A minibinder against a sulfatase-modifying factor enzyme-like domain

The target is a sulfatase-modifying factor enzyme-like domain-containing protein from Actinomycetes. Its binding site is built mostly from loops and strands, with nonpolar side chains lying among arginines and aspartates.

Target sequence: MYPTTNADYAGFVRATGHRAPQHWPDGRCPDSILDHPVVWVTWHDAAAYADWAGKTLPTSRQWEKAARGPKGRTSPWGDAPTAAKCNVLDSDIGHTTPVTRYQSGVSPYGVYDMCGNTWEWCATESAPGRYELKGSAFTSPFTRAAPSLRNDANATMSDNDTGFRCVSVGL

Starting binder, 66 residues: MKNKIKAEQHKGKEYLGIVYYNELTGKYLIVIKDKNGEDVTELYTDKKEYDRFMDAKSALREILSQ

The two are predicted to dock like this:
């Protein structure tokens, strides 16, 4: 339903001793961003979290389906081209927002932030050592925020606008 | 079309990093501008073109985080 938050990731760091994201002062997440998406994570970090949590990273197809719904909407909320429903460059916020902020922008399946906020790592390997990223971020213009757009990066890349979400494995 | 990556100040310097898309070549171009709007890209890197958006974006982030 939501991106992995700093609060979620802090539990992983505490339980496993995994390296904290570089932007946490002294390896501790500030309270003010606990409900924001975790960022400054590589694909390897995201995969390690998902495995620890008993979940997986979505494939890029699963990610896109969750964003576009059964009818393949242009944006998660429909075809209206508006930045009022997502955190993108045009929103003029300039940083991540809480994962619950954009209820009006949820996908047909009730999934938050499938447009904007953070780029999200997927399980889909596009080339050796490269993985797909979906969703755009607060740094992206709205015209690059469509769920159908594909991007990839080296698995060791991390940035202040790049995080992930998990999907549950089947029961 | 273009995406902007604004770097925070590092060691007292401000820069604006920009990724442009060249529709004729299908490649991404990085540009770095100083506080006066002057293009200073060649002072920091010889490699300005990238096949992938995320590689261009990461290169800018790495340069501007020094």
């Amino acid at each position: 339903m939501y991106p992995t938050t700093n609060a979620d990731y802090a539990g992983f760091v505490r339980a496993t001793g995994h390296r904290a994201p570089q932007h946490w002062p002294d390896g501790r997440c500030p309270d003010s961003i606990l409900d924001h998406p975790v960022v400054w994570v590589t694909w390897h970090d995201a995969a390690a979290y998902a495995d620890w949590a008993g979940k997986t990273l979505p494939t890029s197809r699963q990610w896109e389906k969750a964003a576009r719904g059964p009818k393949g909407r242009t944006s998660p909320w429909g075809d209206a081209p508006t930045a009022a429903k997502c955190n993108v460059l045009d929103s003029d916020i300039g940083h991540t927002t809480p994962v619950t902020r954009y209820q009006s922008g949820v996908s047909p399946y009730g999934v938050y932030d499938m447009c904007g906020n953070t780029w999200e790592w997927c399980a889909t390997e596009s080339a050796p050592g490269r993985y797909e990223l979906k969703g755009s971020a607060f740094t992206s213009p709205f015209t690059r925020a469509a769920p159908s757009l594909r991007n990839d990066a080296n698995a060791t890349m991390s940035d202040n606008d790049t995080g992930f979400r998990c999907v549950s494995v089947g029961l | 079309m273009k995406n902007k990556i604004k770097a925070e100040q590092h060691k007292g310097k401000e820069y604006l990093g920009i990724v442009y898309y060249n529709e004729l070549t299908g490649k991404y171009l990085i540009v770095i501008k100083d506080k006066n709007g002057e293009d200073v890209t060649e002072l920091y890197t010889d490699k300005k073109e990238y096949d992938r958006f995320m590689d261009a974006k990461s290169a800018l982030r790495e340069i501007l985080s020094q």

The starting binder meets the site mainly through its helix. There Phe53 and Met54 rest on target Trp119, Asp55 pairs with target Arg130, and Lys57 and Arg61 face the acidic target loop containing Asp159 and Asp161. Each mutant is made from the current lead, the best design up to that point, and compared with it. All structures and outcomes come from computation, and none from experiment.

The first mutant changes Lys4 to Phe on the binder's first strand and Arg61 to Met on the helix, and it comes out behind in the prediction. Lys4 only grazes target Thr139, whereas Arg61 lies against target Trp40, forms a salt bridge with Asp159 and hydrogen-bonds to Asn160. The mutant cannot be placed reliably on the target. Losing arginine's polar contacts is a plausible cause, though the two substitutions are not separated.

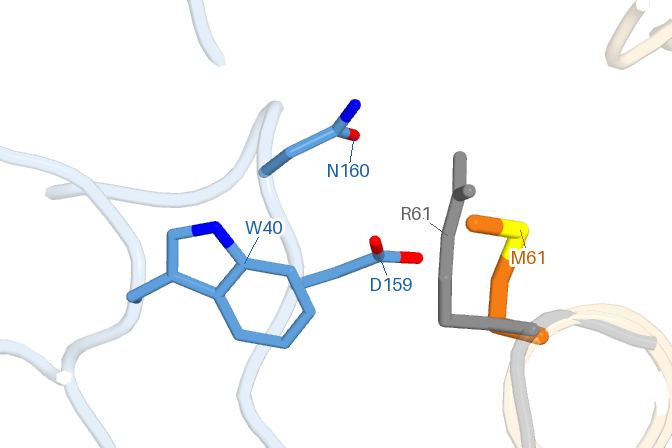
Arg61 to Met, overlaid on the earlier pose, with the old side chain in gray, the new one in orange and target Trp40, Asp159 and Asn160 in blue. Only one of the repeated predictions is pictured each time, with dashes for its possible hydrogen bonds; the discussion ignores those that don't recur across predictions.

Tyr21 to Glu on the second strand, together with Met54 to Phe on the helix, is expected to help. Tyr21 has no consistent partner, but Glu21 forms a salt bridge with target Arg144. Phe54 keeps methionine's contacts with target Trp119, Leu133, Asn151, Asp152 and Ala153, and its broader ring also reaches Met157. Either gain could be responsible, and both substitutions are carried forward.

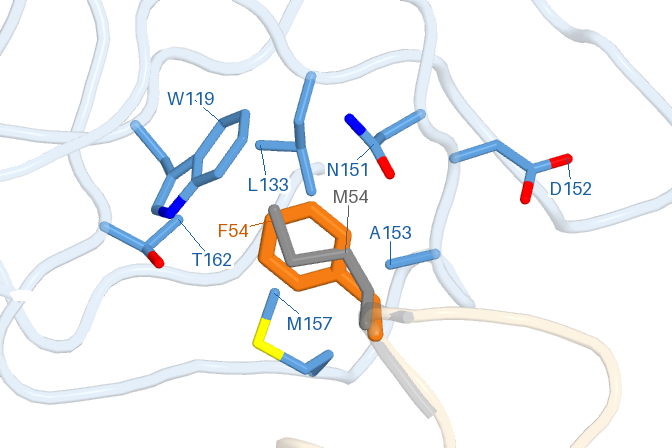
Met54 to Phe among target Trp119, Leu133, Ala153 and Met157.

With Phe54 to His, predicted binding is much weaker. Histidine keeps most of the same neighbors but loses target Met157, and the binder shifts, bringing its Glu8 near the like charge of target Asp159. A smaller, more polar ring probably suits this largely nonpolar patch poorly.

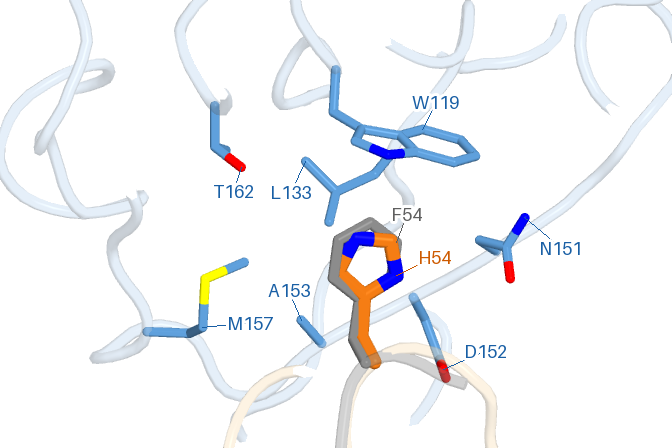
Phe54 to His, with target Trp119, Leu133, Ala153 and Met157.

Next door on the helix, Phe53 to Arg is predicted to be very damaging. In the current lead, Phe53 lies against target Trp119 and Asn151. No dependable pose emerges for the mutant, so it is only an inference that a long, positive side chain is unwelcome near target Arg144.

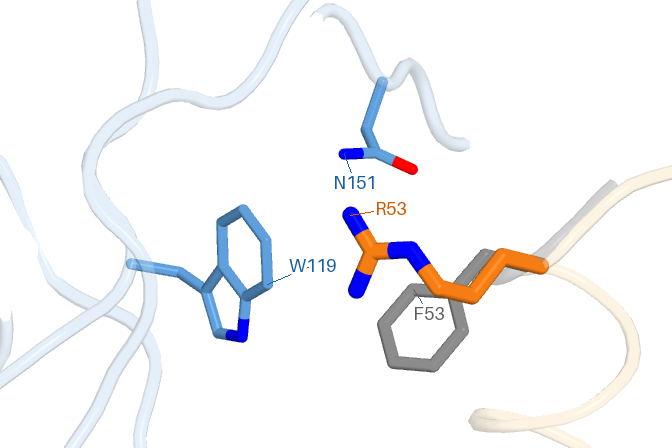
Phe53 to Arg, overlaid on the earlier pose beside target Trp119 and Asn151.

A mutant combining Ile18 to Glu and Glu21 to Lys, both on the second strand, comes out far behind in the prediction. Its placement is uncertain. Ile18 has no lasting target contact, while reversing the charge at position 21 would turn attraction to target Arg144 into repulsion. A charge at position 18 might also disturb the binder's own fold.

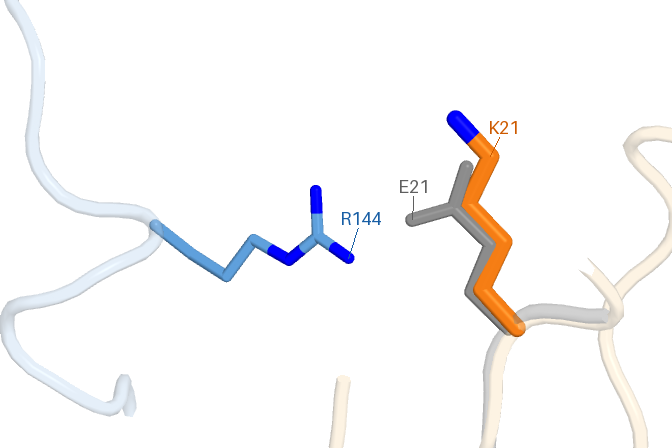
Glu21 to Lys near target Arg144, shown on the earlier pose.

Lys2 to Met, in the binder's opening loop, and Arg61 to Leu together are expected to hurt badly. Lys2 merely brushes target Arg144. Leucine cannot reproduce the bonds from Arg61 to target Asp159 and Asn160, which seems the greater loss, although the mutant yields no trustworthy model of the complex.

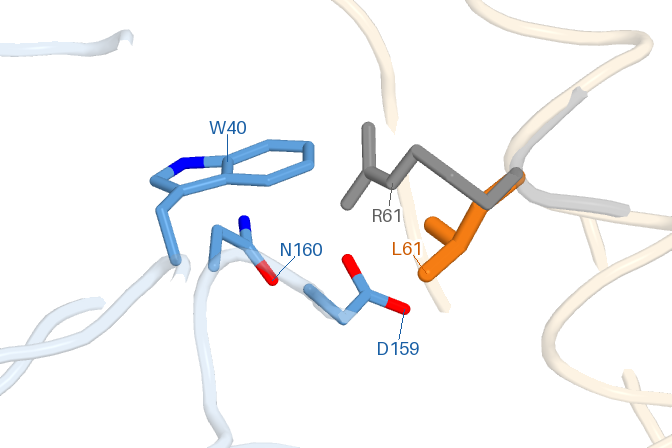
Arg61 to Leu on the earlier pose, with target Trp40, Asp159 and Asn160.

Changing Asp55 to Glu on the helix makes predicted binding far weaker. Asp55 forms a salt bridge with target Arg130, and glutamate offers the same charge on a chain one methylene longer. Even so, the mutant has no well-defined pose, suggesting that reach and geometry matter here as well as charge.

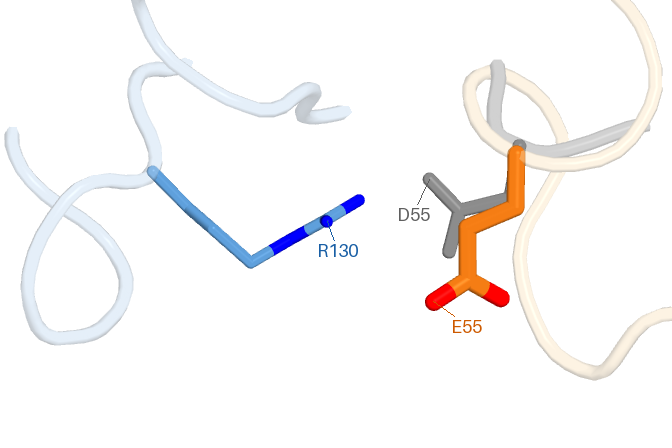
Asp55 to Glu opposite target Arg130, overlaid on the earlier pose.

Further along the helix, Lys57 to Asn is predicted to be highly damaging. Lysine's positive tip bridges target Asp159 and Asp161. Short, neutral asparagine cannot form these salt bridges, which may be why the mutant finds no convincing position on the target.

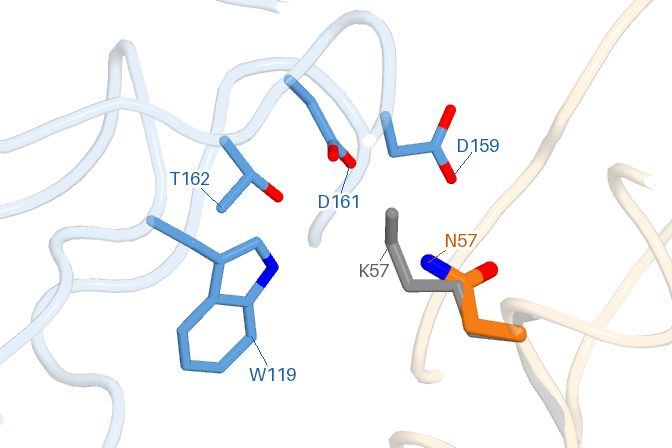
Lys57 to Asn on the earlier pose, near target Trp119, Asp159 and Asp161.

On the first strand, Lys6 to Leu comes out ahead in the prediction. Lys6 hardly reaches target Thr139, whereas Leu6 rests against target Arg144, perhaps more easily for lacking a positive charge. The binder also shifts: its Glu8 meets target Leu89 and makes a backbone hydrogen bond with target Thr139, and its Gln9 hydrogen-bonds to target Asp159. This mutant becomes the current lead.

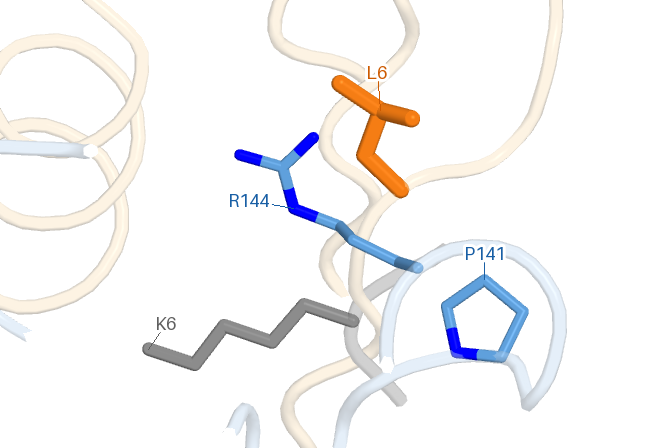
Lys6 to Leu beside target Pro141 and Arg144, with the earlier binder overlaid on the new pose.

Predicted binding is much weaker when Phe53 to Leu accompanies Arg61 to Gln. The aromatic ring against target Trp119 and Arg144 is removed, as is the charge that pairs with target Asp159. The bound arrangement is unresolved, and neither substitution can be blamed alone.

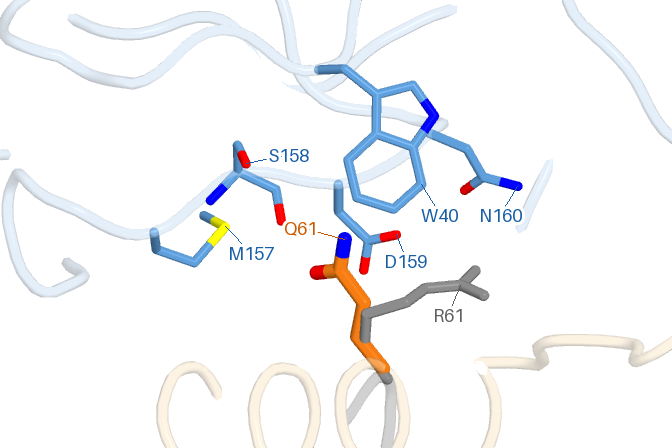
Arg61 to Gln, placed on the earlier pose by target Trp40, Asp159 and Asn160.

Ile5 to Ala and Glu8 to Arg, both on the first strand, are together expected to hurt. Position 5 stays in marginal contact with target Pro141. Arg8 still touches target Leu89, but the backbone hydrogen bond to target Thr139 disappears, which may leave the strand less well seated.

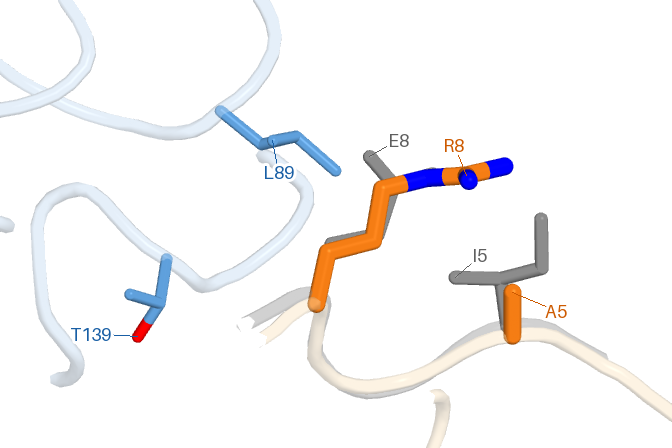
Glu8 to Arg and Ile5 to Ala, with target Leu89 and Thr139.

The Phe53 to Trp mutant falls far behind in the prediction. The larger ring keeps contact with target Arg144 but loses Trp119. Although binder Glu21 pairs with Arg144 in this model, binder Glu8 and Gln9 lose their hold on target Leu89, Thr139 and Asp159. The extra bulk appears to unsettle the interface well beyond the helix.

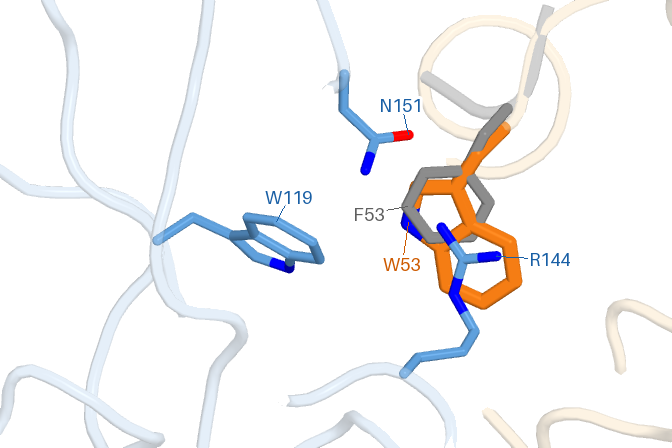
Phe53 to Trp among target Trp119, Arg144 and Asn151.

Exchanging Lys57 to Arg and Arg61 to Lys is predicted to be severely damaging. Arg57 still bridges target Asp159 and Asp161. Lys61 keeps the salt bridge to Asp159 but loses target Trp40 and Asn160, and the contacts of binder Glu8 and Gln9 vanish too. Charge alone seems insufficient: arginine's flat guanidinium group may supply packing and hydrogen bonding at position 61 that lysine lacks, though Arg57 could share the blame.

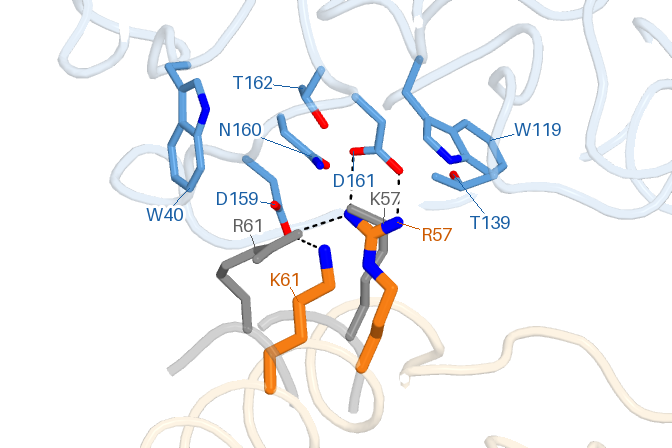
Lys57 to Arg and Arg61 to Lys, with target Trp40, Asp159, Asn160 and Asp161.

Arg61 to Tyr, made alone, is expected to hurt greatly. Tyrosine could in principle lie against target Trp40, but it has no positive charge for target Asp159, and the mutant cannot be positioned with confidence. This supports the inference that losing Arg61 contributes to the setbacks in the double mutants.

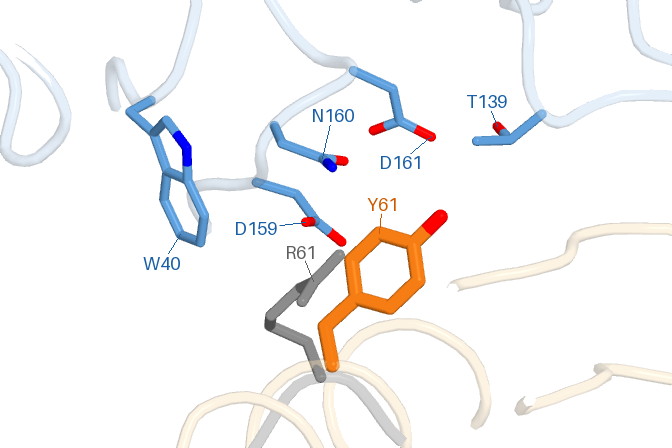
Arg61 to Tyr, overlaid on the earlier pose with target Trp40, Asp159 and Asn160.

Phe53 to Gln is predicted to be advantageous. Glutamine gives up the ring's contacts with target Trp119 and Arg144 to lie against target Asn151 and hydrogen-bond to it. A neutral amide may suit this spot better than arginine's charge or tryptophan's bulk. The binder's first strand also rearranges: Leu6 moves from target Arg144 to Pro141, Gln9 meets target Leu89, and Glu8 leaves target Leu89 and Thr139 to sit near Asp161. Gln53 joins the current lead.

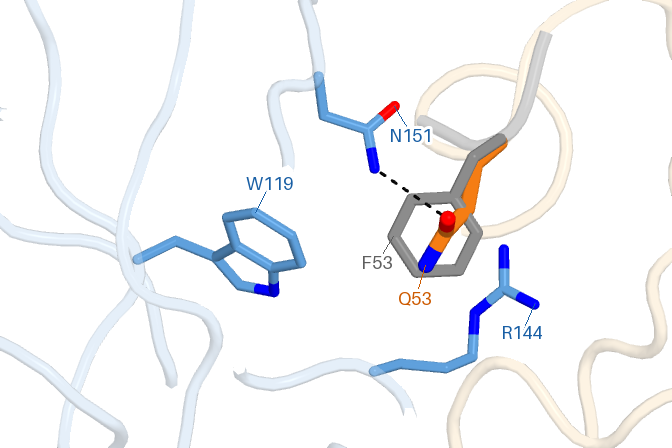
Phe53 to Gln among target Trp119, Arg144 and Asn151.

With Glu21 to Asp and Phe54 to Lys, predicted binding is far weaker, and no reliable pose results. The shorter acid may struggle to reach target Arg144, while lysine would bring a charge onto the nonpolar surface of target Trp119, Leu133 and Met157. Their separate costs are unknown.

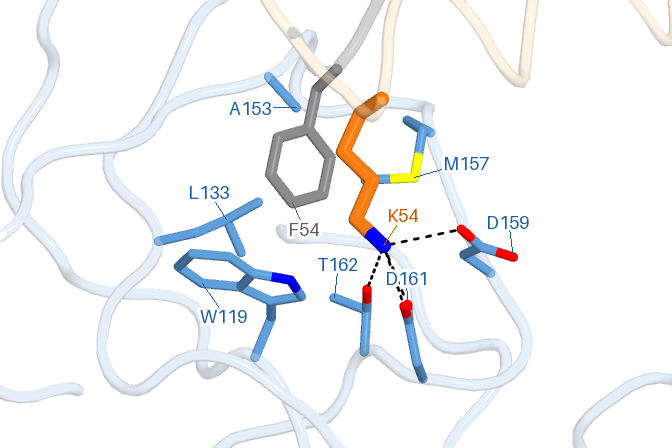
Phe54 to Lys, with target Trp119, Leu133, Met157, Asp159 and Asp161.

Lys57 to Trp comes out far behind in the prediction. A bulky, neutral ring cannot replace the salt bridges to target Asp159 and Asp161. As with asparagine, the binder's placement becomes uncertain, pointing to a need for positive charge here.

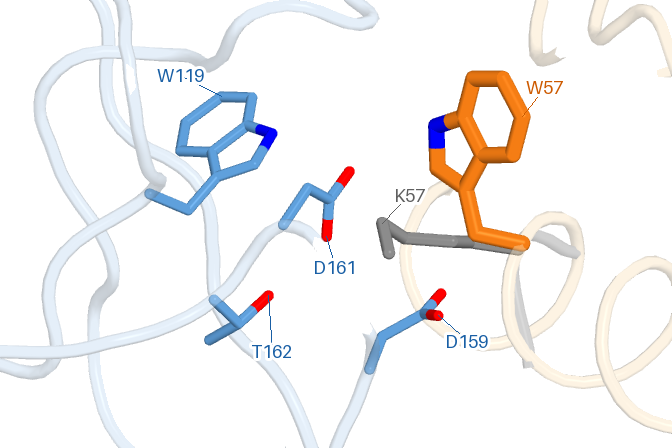
Lys57 to Trp on the earlier pose, near target Trp119, Asp159 and Asp161.

Glu8 to Thr is expected to hurt. It removes a negative charge near target Asp161, and Thr8 gains contact with target Leu89 and a backbone hydrogen bond to Thr139. However, binder Gln9 loses those same interactions, and binder Leu6 leaves target Pro141. The local gain seems to be outweighed along the rest of the strand.

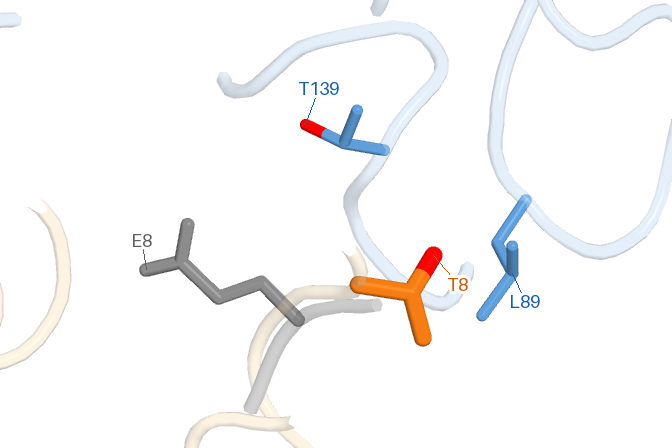
Glu8 to Thr beside target Leu89 and Thr139, with the earlier binder overlaid on the new pose.

The best design overall carries Lys6 to Leu, Tyr21 to Glu, Phe53 to Gln and Met54 to Phe. Its interface is modelled with confidence, and its predicted binding is much stronger than that of the starting binder.

Final sequence: MKNKILAEQHKGKEYLGIVYENELTGKYLIVIKDKNGEDVTELYTDKKEYDRQFDAKSALREILSQ

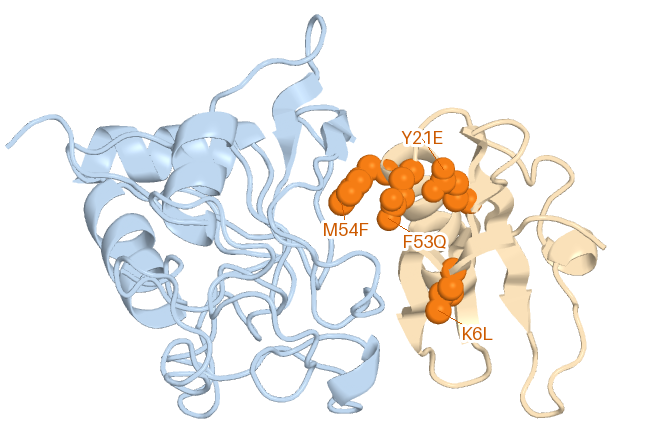
The whole final complex, with the target in pale blue, the binder in pale orange and the side chains that differ from the start as orange spheres.

Against this target, the predictions favor a helix with phenylalanine at position 54 to cover the target's Trp119, Leu133 and Met157, and glutamine at 53 to hydrogen-bond to target Asn151. Closely matched charges surround these: binder Asp55 for target Arg130, Lys57 for target Asp159 and Asp161, and Arg61 for target Asp159 along with Trp40 and Asn160. On the strands, they favor nonpolar Leu6 by target Pro141, a backbone hydrogen bond to target Thr139, and Glu21 opposite target Arg144, although position 21 is never varied alone.

The predictions disfavor polar or charged residues at position 54, arginine or tryptophan at 53, neutral residues at 57, and every tested mutant lacking Arg61. Even a substitution that preserves charge, such as the longer acid at 55, can carry a large predicted cost.